The target is bacterial adenosine kinase.

Target sequence: MRILVFGSLAYDRIMSFPGRFSDHILPDKLHVLSVCFVLEGLQEKFGGTAGNIAYSLSLLGDSPTIVSSVGKDFEPYAAWLAKHGLTMQGIRRVPDDFTAGAYITTDQADNQITAFNPGAMRTPAGFAPDGLDPARTLGIVAPGCLSDMKHYSARFKELGIPFFFDPGQNITAFSGEELQEMLTGADYLITNDYELELILKATGLGKEMLLHRVGTLITTLGEKGCLINEKGQETAVPAARVAKVADPTGAGDSFRAGLMRGIAQGRPLPVAARMGAVCAAYCVEQHGTQEHAFTQEAFWARYEENFGKPE

Starting binder: SRRDRILRIAEVIARFYRPIVDDGMIIVANLKDEDGDRLDIIINLRTNKAYAFNRGDLYVFEL

A model of the two together, with the target as the first chain:
Amino acid sequence: MRILVFGSLAYDRIMSFPGRFSDHILPDKLHVLSVCFVLEGLQEKFGGTAGNIAYSLSLLGDSPTIVSSVGKDFEPYAAWLAKHGLTMQGIRRVPDDFTAGAYITTDQADNQITAFNPGAMRTPAGFAPDGLDPARTLGIVAPGCLSDMKHYSARFKELGIPFFFDPGQNITAFSGEELQEMLTGADYLITNDYELELILKATGLGKEMLLHRVGTLITTLGEKGCLINEKGQETAVPAARVAKVADPTGAGDSFRAGLMRGIAQGRPLPVAARMGAVCAAYCVEQHGTQEHAFTQEAFWARYEENFGKPE
Amino acid sequence: SRRDRILRIAEVIARFYRPIVDDGMIIVANLKDEDGDRLDIIINLRTNKAYAFNRGDLYVFEL
């Protein structure tokens, strides 16, 4: 089974604000100034939804094809991908652009603001899935180049390649008609609770109508796990236990990786979702989205500790 | 009102970031409200809209 991961590759630039946003941003005074904040610490980490999913898949022993566009500054990330057995085959390099960047600022009250610069991600990847066997291919359309999200959701349906529609924050970049077109006929729609409400609002669909348009709806609920809805039949999958949440960033992408790995292996969907939960647990215990690691032995031991033996 | 307060927060964030980033940017704010409850905001600078989730309610604003 080949996994295609369409989405973003980005550098995460993480900074701390040495105060509370609420104490330093005064509504009555912002209309007048050019504002300069002194931020503490600057860390740069490899990120982007497709990168995060592919990284966790590599830990599970998979070698997905990443479909994305990157800029002239991508060589350090390319070396990181190569270290994990991930190829550049589906990745377009855009020589006149910089790789997408996420600028993440956290204050002392754990509030976070992320500004995302798309950079090279505006350029279509150009990867053609046409020569792939649909019976041996599983795809995901994650947040990335907007025209590519439309293109691959349509193309996977045309080719009979089963796929996840995973629009994330890019829900806000499409009309209701565009969202309806992309999600209709997807084998899986995966969202969190907020994103699901955004889709329903933007499309004007009720949840019952949405469920008729997709094969399976998977709603992630953070520490409460996820809900799997197959044509009105709902199954709850609890989260895996964690000792301490260091950083919840990337938990959703790691969940998607474990879920897709389980599906690609032909496992029952609840088993695949539990694999996702274990991946997410490893991810949240580290700062960053590609900082966790595990052996196959440790992964399955943790699965059994939380859920018993897989069926 | 709570809606007006949330709109105000979204306006402040958008105003701060607009001169720093291009109009293709999406801004995501994961905040806590005055009672410690989750307040998540997505701002699309190209469409000039904000989307907020707080205490189970979804708000959509023109900025």
């Amino acid at each position: 089974m080949r996994i295609l991961v369409f989405g973003s590759l980005a550098y995460d630039r993480i900074m701390s604000f040495p105060g509370r946003f609420s104490d330093h941003i005064l509504p009555d005074k912002l209309h007048v100034l050019s504002v300069c904040f002194v931020l503490e610490g600057l860390q740069e980490k490899f990120g982007g939804t497709a990168g995060n999913i592919a990284y966790s898949l590599s830990l599970l022993g998979d070698s997905p094809t990443i479909v994305s566009s990157v800029g002239k500054d991508f060589e350090p990330y390319a070396a990181w991908l190569a270290k994990h057995g991930l190829t550049m085959q589906g990745i377009r390099r855009v020589p006149d652009d910089f790789t997408a960047g996420a600028y993440i600022t956290t204050d002392q009250a754990d509030n976070q603001i992320t500004a995302f610069n798309p950079g090279a991600m505006r350029t279509p990847a150009g990867f053609a899935p046409d020569g792939l066997d649909p019976a041996r291919t599983l795809g995901i359309v994650a947040p990335g180049c907007l025209s590519d999200m439309k293109h691959y959701s349509a193309r996977f349906k045309e080719l009979g390649i089963p796929f996840f529609f995973d629009p994330g924050q890019n829900i806000t970049a499409f009309s209701g008609e565009e969202l309806q077109e992309m999600l209709t006929g997807a084998d899986y729609l995966i969202t969190n609770d907020y994103e699901l409400e955004l889709i329903l609002k933007a499309t004007g669909l009720g949840k019952e109508m949405l469920l008729h348009r997709v094969g399976t709806l998977i709603t992630t609920l953070g520490e409460k796990g996820c809900l799997i809805n197959e044509k009105g039949q709902e199954t709850a999958v609890p989260a895996a236990r964690v000792a301490k949440v260091a950083d919840p960033t990337g938990a959703g992408d790691s969940f998607r990786a474990g879920l897709m790995r389980g599906i690609a292996q032909g496992r029952p969907l609840p088993v695949a979702a539990r694999m996702g939960a274990v991946c997410a647990a490893y991810c949240v215990e580290q700062h960053g989205t590609q900082e966790h690691a595990f052996t196959q032995e440790a992964f399955w031991a943790r699965y059994e500790e939380n859920f018993g033996k897989p069926e | 009102s709570r809606r007006d307060r949330i709109l105000r927060i979204a306006e402040v964030i958008a105003r701060f970031y607009r001169p720093i980033v291009d109009d293709g940017m999406i801004i995501v704010a994961n905040l806590k409200d005055e009672d410690g409850d989750r307040l998540d905001i997505i701002i699309n600078l190209r469409t000039n809209k904000a989307y907020a989730f707080n205490r189970g309610d979804l708000y959509v604003f023109e900025l």

Every structure and outcome below is a computed prediction rather than a measurement.

## Step 1: positions 13 and 51

With the starting binder as the reference, do methionine in place of its Ile13 and serine in place of its Tyr51 reduce predicted affinity?

Result: No, it stays about the same, so neither is kept. Met13, on the binder's helix, packs against the target's Ile113 as isoleucine does. Ser51 gives up the ring's contacts with the target's Thr172 and Leu198, but keeps a backbone hydrogen bond to its Tyr194 and adds another hydrogen bond there, which may compensate.

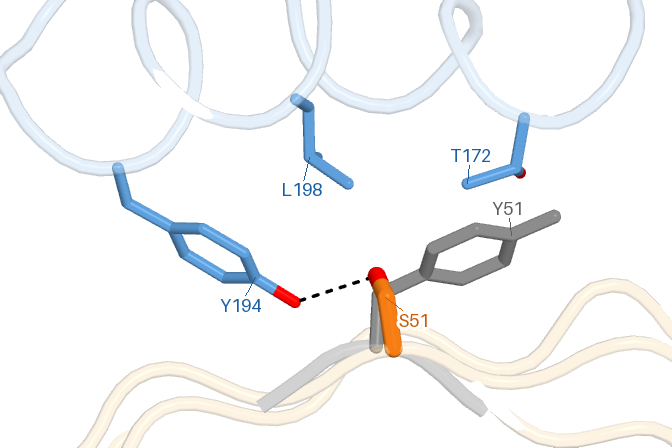
Serine in place of binder Tyr51 near the target's Thr172, Tyr194 and Leu198, with the old side chain gray, the new one orange and target residues blue. These views use one predicted model apiece and draw its polar contacts as dashes; the text goes by what most predictions agree on, which may be fewer bonds.

## Step 2: positions 26 and 58

True or false: valine in place of Ile26 and phenylalanine in place of Leu58 would favor predicted binding.

Result: False; they disfavor it, and the reference stands. On the binder's first strand, Val26 keeps its backbone pairing with the target's Phe116 but no longer reaches its Gln169 and Asn170. Phe58 meets the same residues as leucine, making the shorter valine the likelier cause.

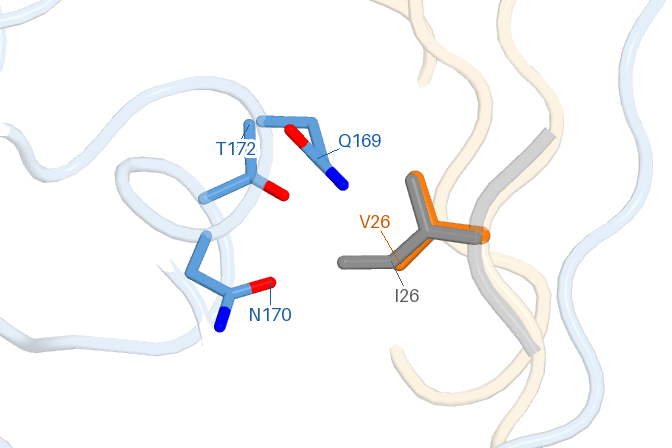
Valine in place of binder Ile26, with the target's Gln169, Asn170 and Thr172.

## Step 3: positions 16 and 53

Up, down, or flat: predicted binding with glutamate in place of Phe16 and tyrosine in place of Phe53?

Result: Up, and this becomes the reference. On the third strand, Tyr53 still rests against the target's Tyr194 and now reaches its Glu197, a plausible neighbor for a hydroxyl. Glu16, on the helix, keeps contact with the target's Val35 but loses its Phe37. Either replacement could be responsible.

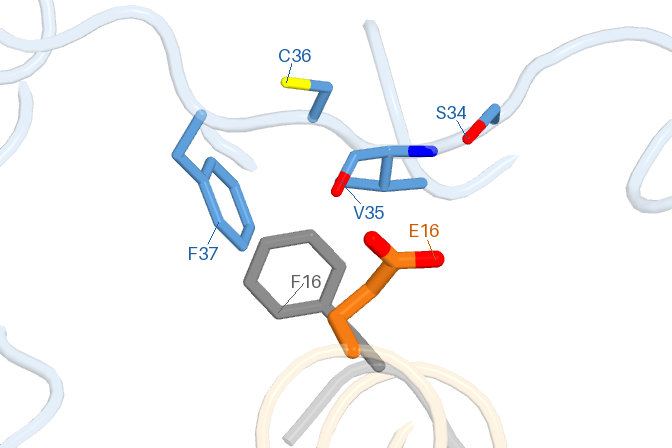
Glutamate in place of binder Phe16, beside the target's Ser34, Val35, Cys36 and Phe37.

## Step 4: positions 28 and 32

How does predicted affinity change with serine in place of Val28 and arginine in place of Lys32?

Result: It falls, and both are dropped. These first-strand positions keep their backbone hydrogen bonds to the target's Thr114 and Asn111, respectively. However, the small, polar Ser28 loses valine's packing against the target's Phe116 and Gln169, suggesting that backbone pairing needs nonpolar support here.

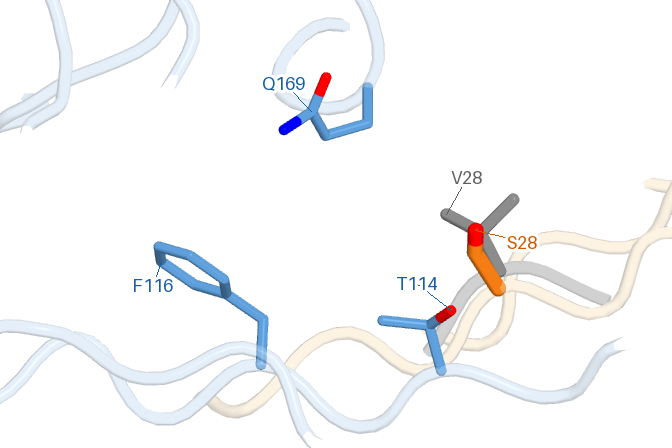
Serine in place of binder Val28, with the target's Thr114, Phe116 and Gln169.

## Step 5: positions 25 and 46

Do alanine in place of Met25 and glutamate in place of Arg46 reduce predicted affinity?

Result: No, they raise it, giving a new reference. Met25 lies against the target's Ala115, Phe116 and Asn117, whereas alanine only grazes this stretch. The binder's Asp22 gains a backbone hydrogen bond to that Asn117, and its Glu16 now meets the target's Phe37. Less bulk may let the first strand settle. Loop position 46 has no lasting contact either way, though its charge reversal could matter.

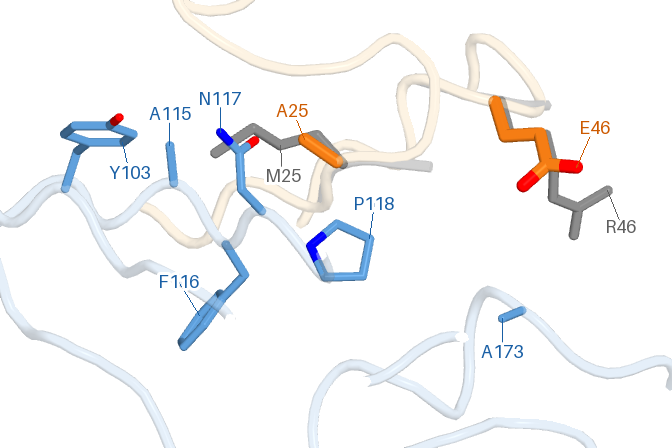
Alanine and glutamate in place of binder Met25 and Arg46, with the target's Tyr103, Ala115 through Pro118, and Ala173.

## Step 6: positions 41 and 51

True or false: methionine in place of Ile41 and isoleucine in place of Tyr51 would favor predicted binding.

Result: False; they strongly disfavor it and are discarded. Ile51 packs against the target's Thr172, Tyr194 and Leu198, but lacks the backbone hydrogen bond to Tyr194 that both tyrosine and serine make. Met41 loses a faint touch on that same residue. The distant salt bridge from binder Asp22 to target Arg122 also disappears, hinting at a wider disturbance.

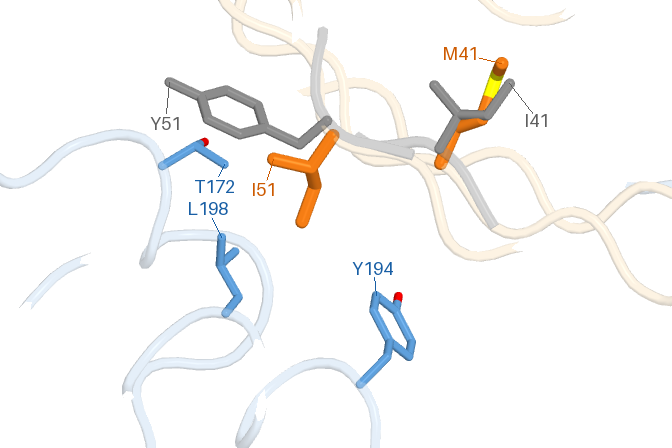
Isoleucine and methionine in place of binder Tyr51 and Ile41, with the target's Thr172, Tyr194 and Leu198.

## Step 7: positions 16 and 21

Up, down, or flat: predicted binding with arginine in place of Glu16 and isoleucine in place of Val21?

Result: Down, so the reference is unchanged. Glu16 packs against the target's Phe37, while arginine only brushes that ring and nearby Leu33. In the loop, Ile21 sits more firmly on the target's Ala115, but binder Val28 loses target Phe116. The lost packing may outweigh the gain.

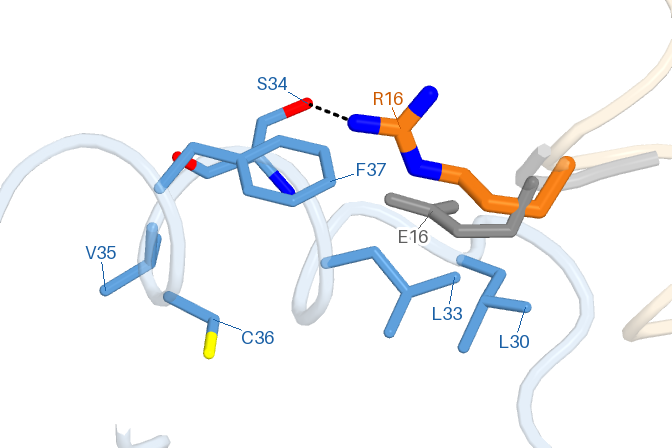
Arginine in place of binder Glu16, with the target's Leu30 and Leu33 through Phe37.

## Step 8: positions 16 and 27

What happens to predicted affinity with lysine in place of Glu16 and alanine in place of Ile27?

Result: It falls, and neither is retained. Lys16 hardly reaches the target's Phe37, and Ala27 gives up isoleucine's firm contact with its Ala115. Binder Asp22 also ends up near the target's like-charged Asp97. Positive charge at 16 may be unsuitable, though neither step isolates it.

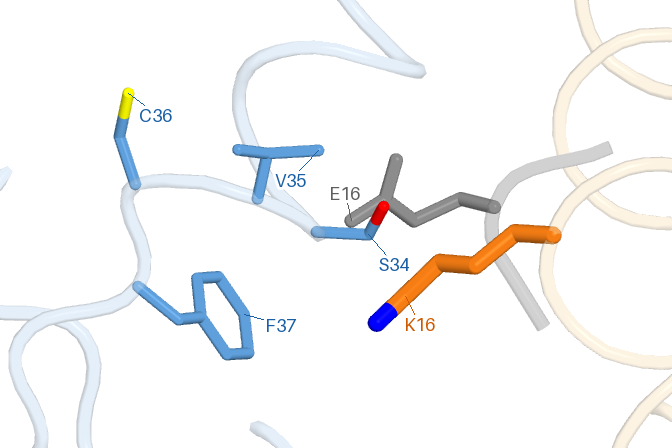
Lysine in place of binder Glu16, beside the target's Ser34 through Phe37.

## Step 9: positions 5 and 28

Do tyrosine in place of Arg5 and asparagine in place of Val28 reduce predicted affinity?

Result: Yes, they do, and the reference holds. Tyr5, early in the helix, trades a light touch on the target's Pro27 for packing against its Leu26. Asn28, like serine, stays paired with the target's Thr114 but loses its Phe116 and Gln169, again suggesting that a polar side chain fits poorly.

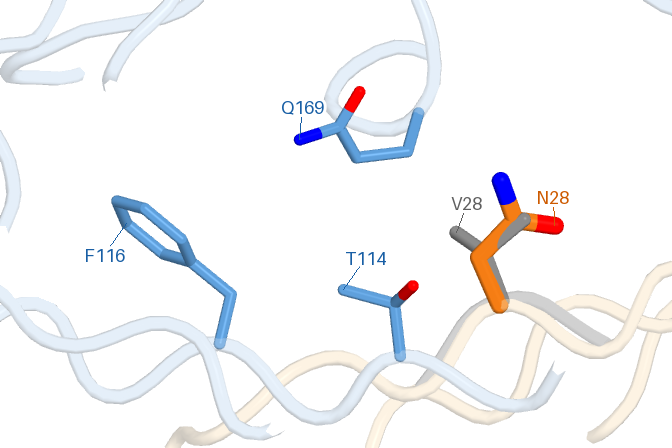
Asparagine in place of binder Val28, with the target's Thr114, Phe116 and Gln169.

## Step 10: positions 5 and 42

True or false: tyrosine in place of Arg5 and asparagine in place of Ile42 would favor predicted binding.

Result: False; it is essentially unaffected, and neither is kept. Tyr5 now leans on the target's Pro27. On the second strand, Asn42 exchanges packing against the target's Gln169 and Tyr194 for hydrogen bonds to its Gln169 backbone and Thr172. These may offset losses elsewhere, including binder Leu58's contacts with target Tyr194 and Leu198.

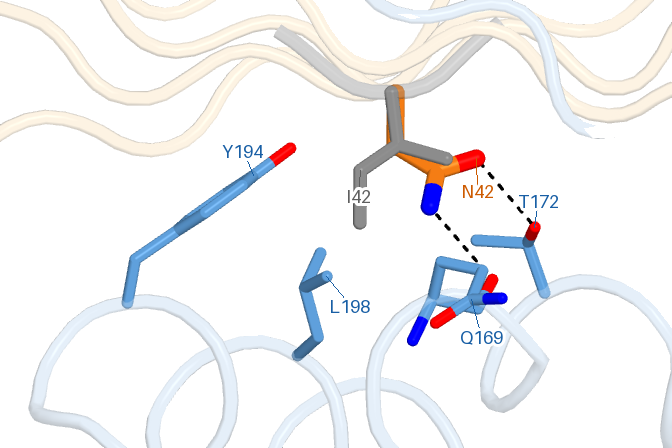
Asparagine in place of binder Ile42, with the target's Gln169, Thr172, Tyr194 and Leu198.

## Step 11: positions 30 and 53

Up, down, or flat: predicted binding with histidine in place of Asn30 and valine in place of Tyr53?

Result: Sharply down, and both are rejected. His30 preserves the backbone pairing with the target's Gln112. Val53 still meets the target's Tyr194 but falls short of its Glu197, and binder Leu58 loses that tyrosine. Removing the ring plausibly loosens this patch, although histidine may contribute.

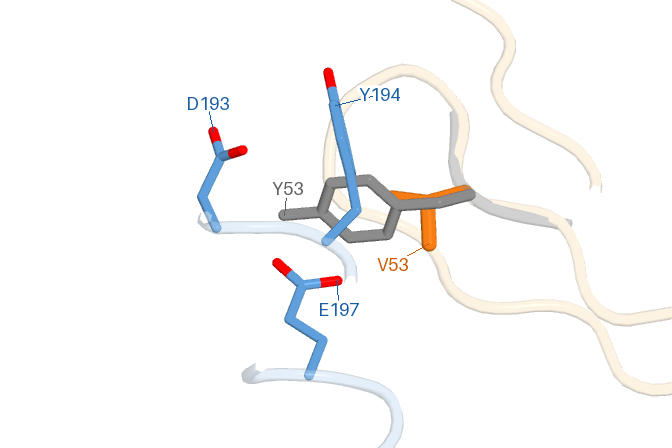
Valine in place of binder Tyr53, with the target's Asp193, Tyr194 and Glu197.

## Step 12: positions 40 and 41

Describe the change in predicted affinity with methionine in place of Asp40 and valine in place of Ile41.

Result: It falls steeply, leaving the reference as it is. On the second strand, Asp40 packs against the target's Tyr194 and Ile41 skims it. The variant cannot be placed reliably on the target, so contacts cannot explain the drop.

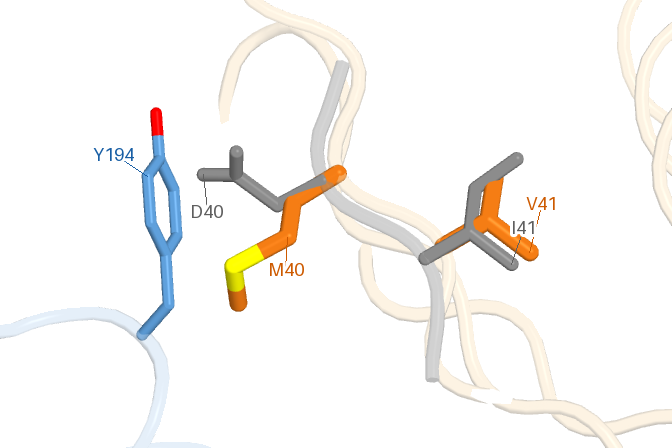
Methionine and valine in place of binder Asp40 and Ile41, with the target's Tyr194.

## Step 13: positions 9 and 60

Do valine in place of Ile9 and glycine in place of Val60 reduce predicted affinity?

Result: Yes, and neither carries forward. Val9 packs more closely against the target's Ile25, but binder Arg8 and Glu16 lose their packing. Gly60 has no side chain to rest on the target's Lys201, and its flexibility could also weaken the fourth strand.

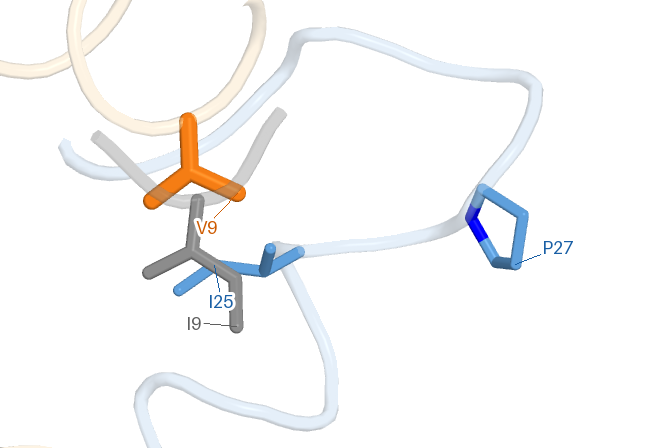
Valine in place of binder Ile9, with the target's Ile25 and Pro27.

## Step 14: positions 19 and 24

True or false: arginine in place of Pro19 and alanine in place of Gly24 would favor predicted binding.

Result: True, and both enter the reference. Neither old residue has a lasting target contact. Arg19 grazes the target's Cys36 and Phe37, and Ala24 its Ala115 and Phe116. Binder Ala25 gains backbone pairing with that Phe116 and packs on the target's Pro118, although binder Asp22 loses its salt bridge. Removing proline from the helix and glycine from the loop may steady this region.

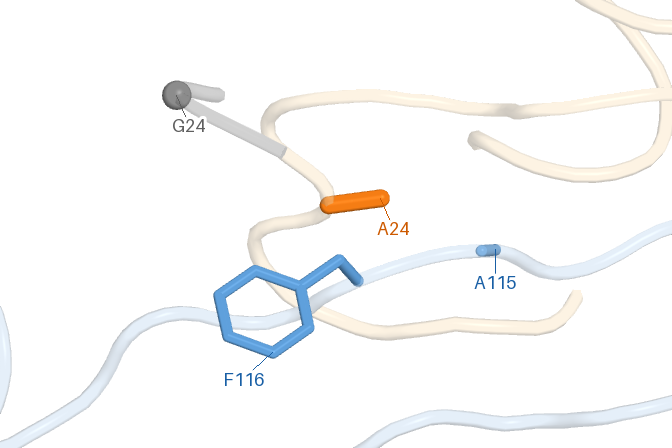
Alanine in place of binder Gly24 near the target's Ala115 and Phe116, with the old binder overlaid on the new pose.

## The resulting design

The best design carries Glu16, Arg19, Ala24, Ala25, Glu46 and Tyr53. It is predicted to bind far better than the start, with a confidently modelled interface.

Final binder: SRRDRILRIAEVIAREYRRIVDDAAIIVANLKDEDGDRLDIIINLETNKAYAYNRGDLYVFEL

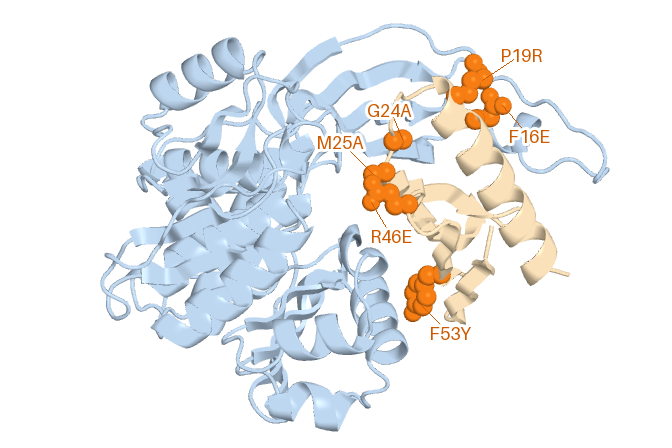
The final complex, with the target pale blue, the binder pale orange and the changed side chains as orange spheres.

## What this target wants

The predictions favor a binder strand, residues 25 to 32, whose backbone hydrogen-bonds along the target's Asn111 to Phe116. They favor a small residue at binder position 25 and branched nonpolar ones at 26, 27 and 28.

Around the target's Tyr194, Glu197, Leu198 and Lys201, they favor keeping binder Asp40, Ile41, Tyr53, Leu58 and Val60. Positions 42 and 51 appear to tolerate polar residues that supply hydrogen bonds. The binder's helix covers the target's Ile25, Phe37 and Ile113, largely with nonpolar side chains, while binder Asp23 and Glu46 form salt bridges with target Arg122.

The predictions disfavor designs with a polar residue at 28, a positive one at 16, isoleucine at 51, or shortened side chains at 26, 27, 53 or 60. Because every replacement comes in a pair, these single-position preferences remain inferences.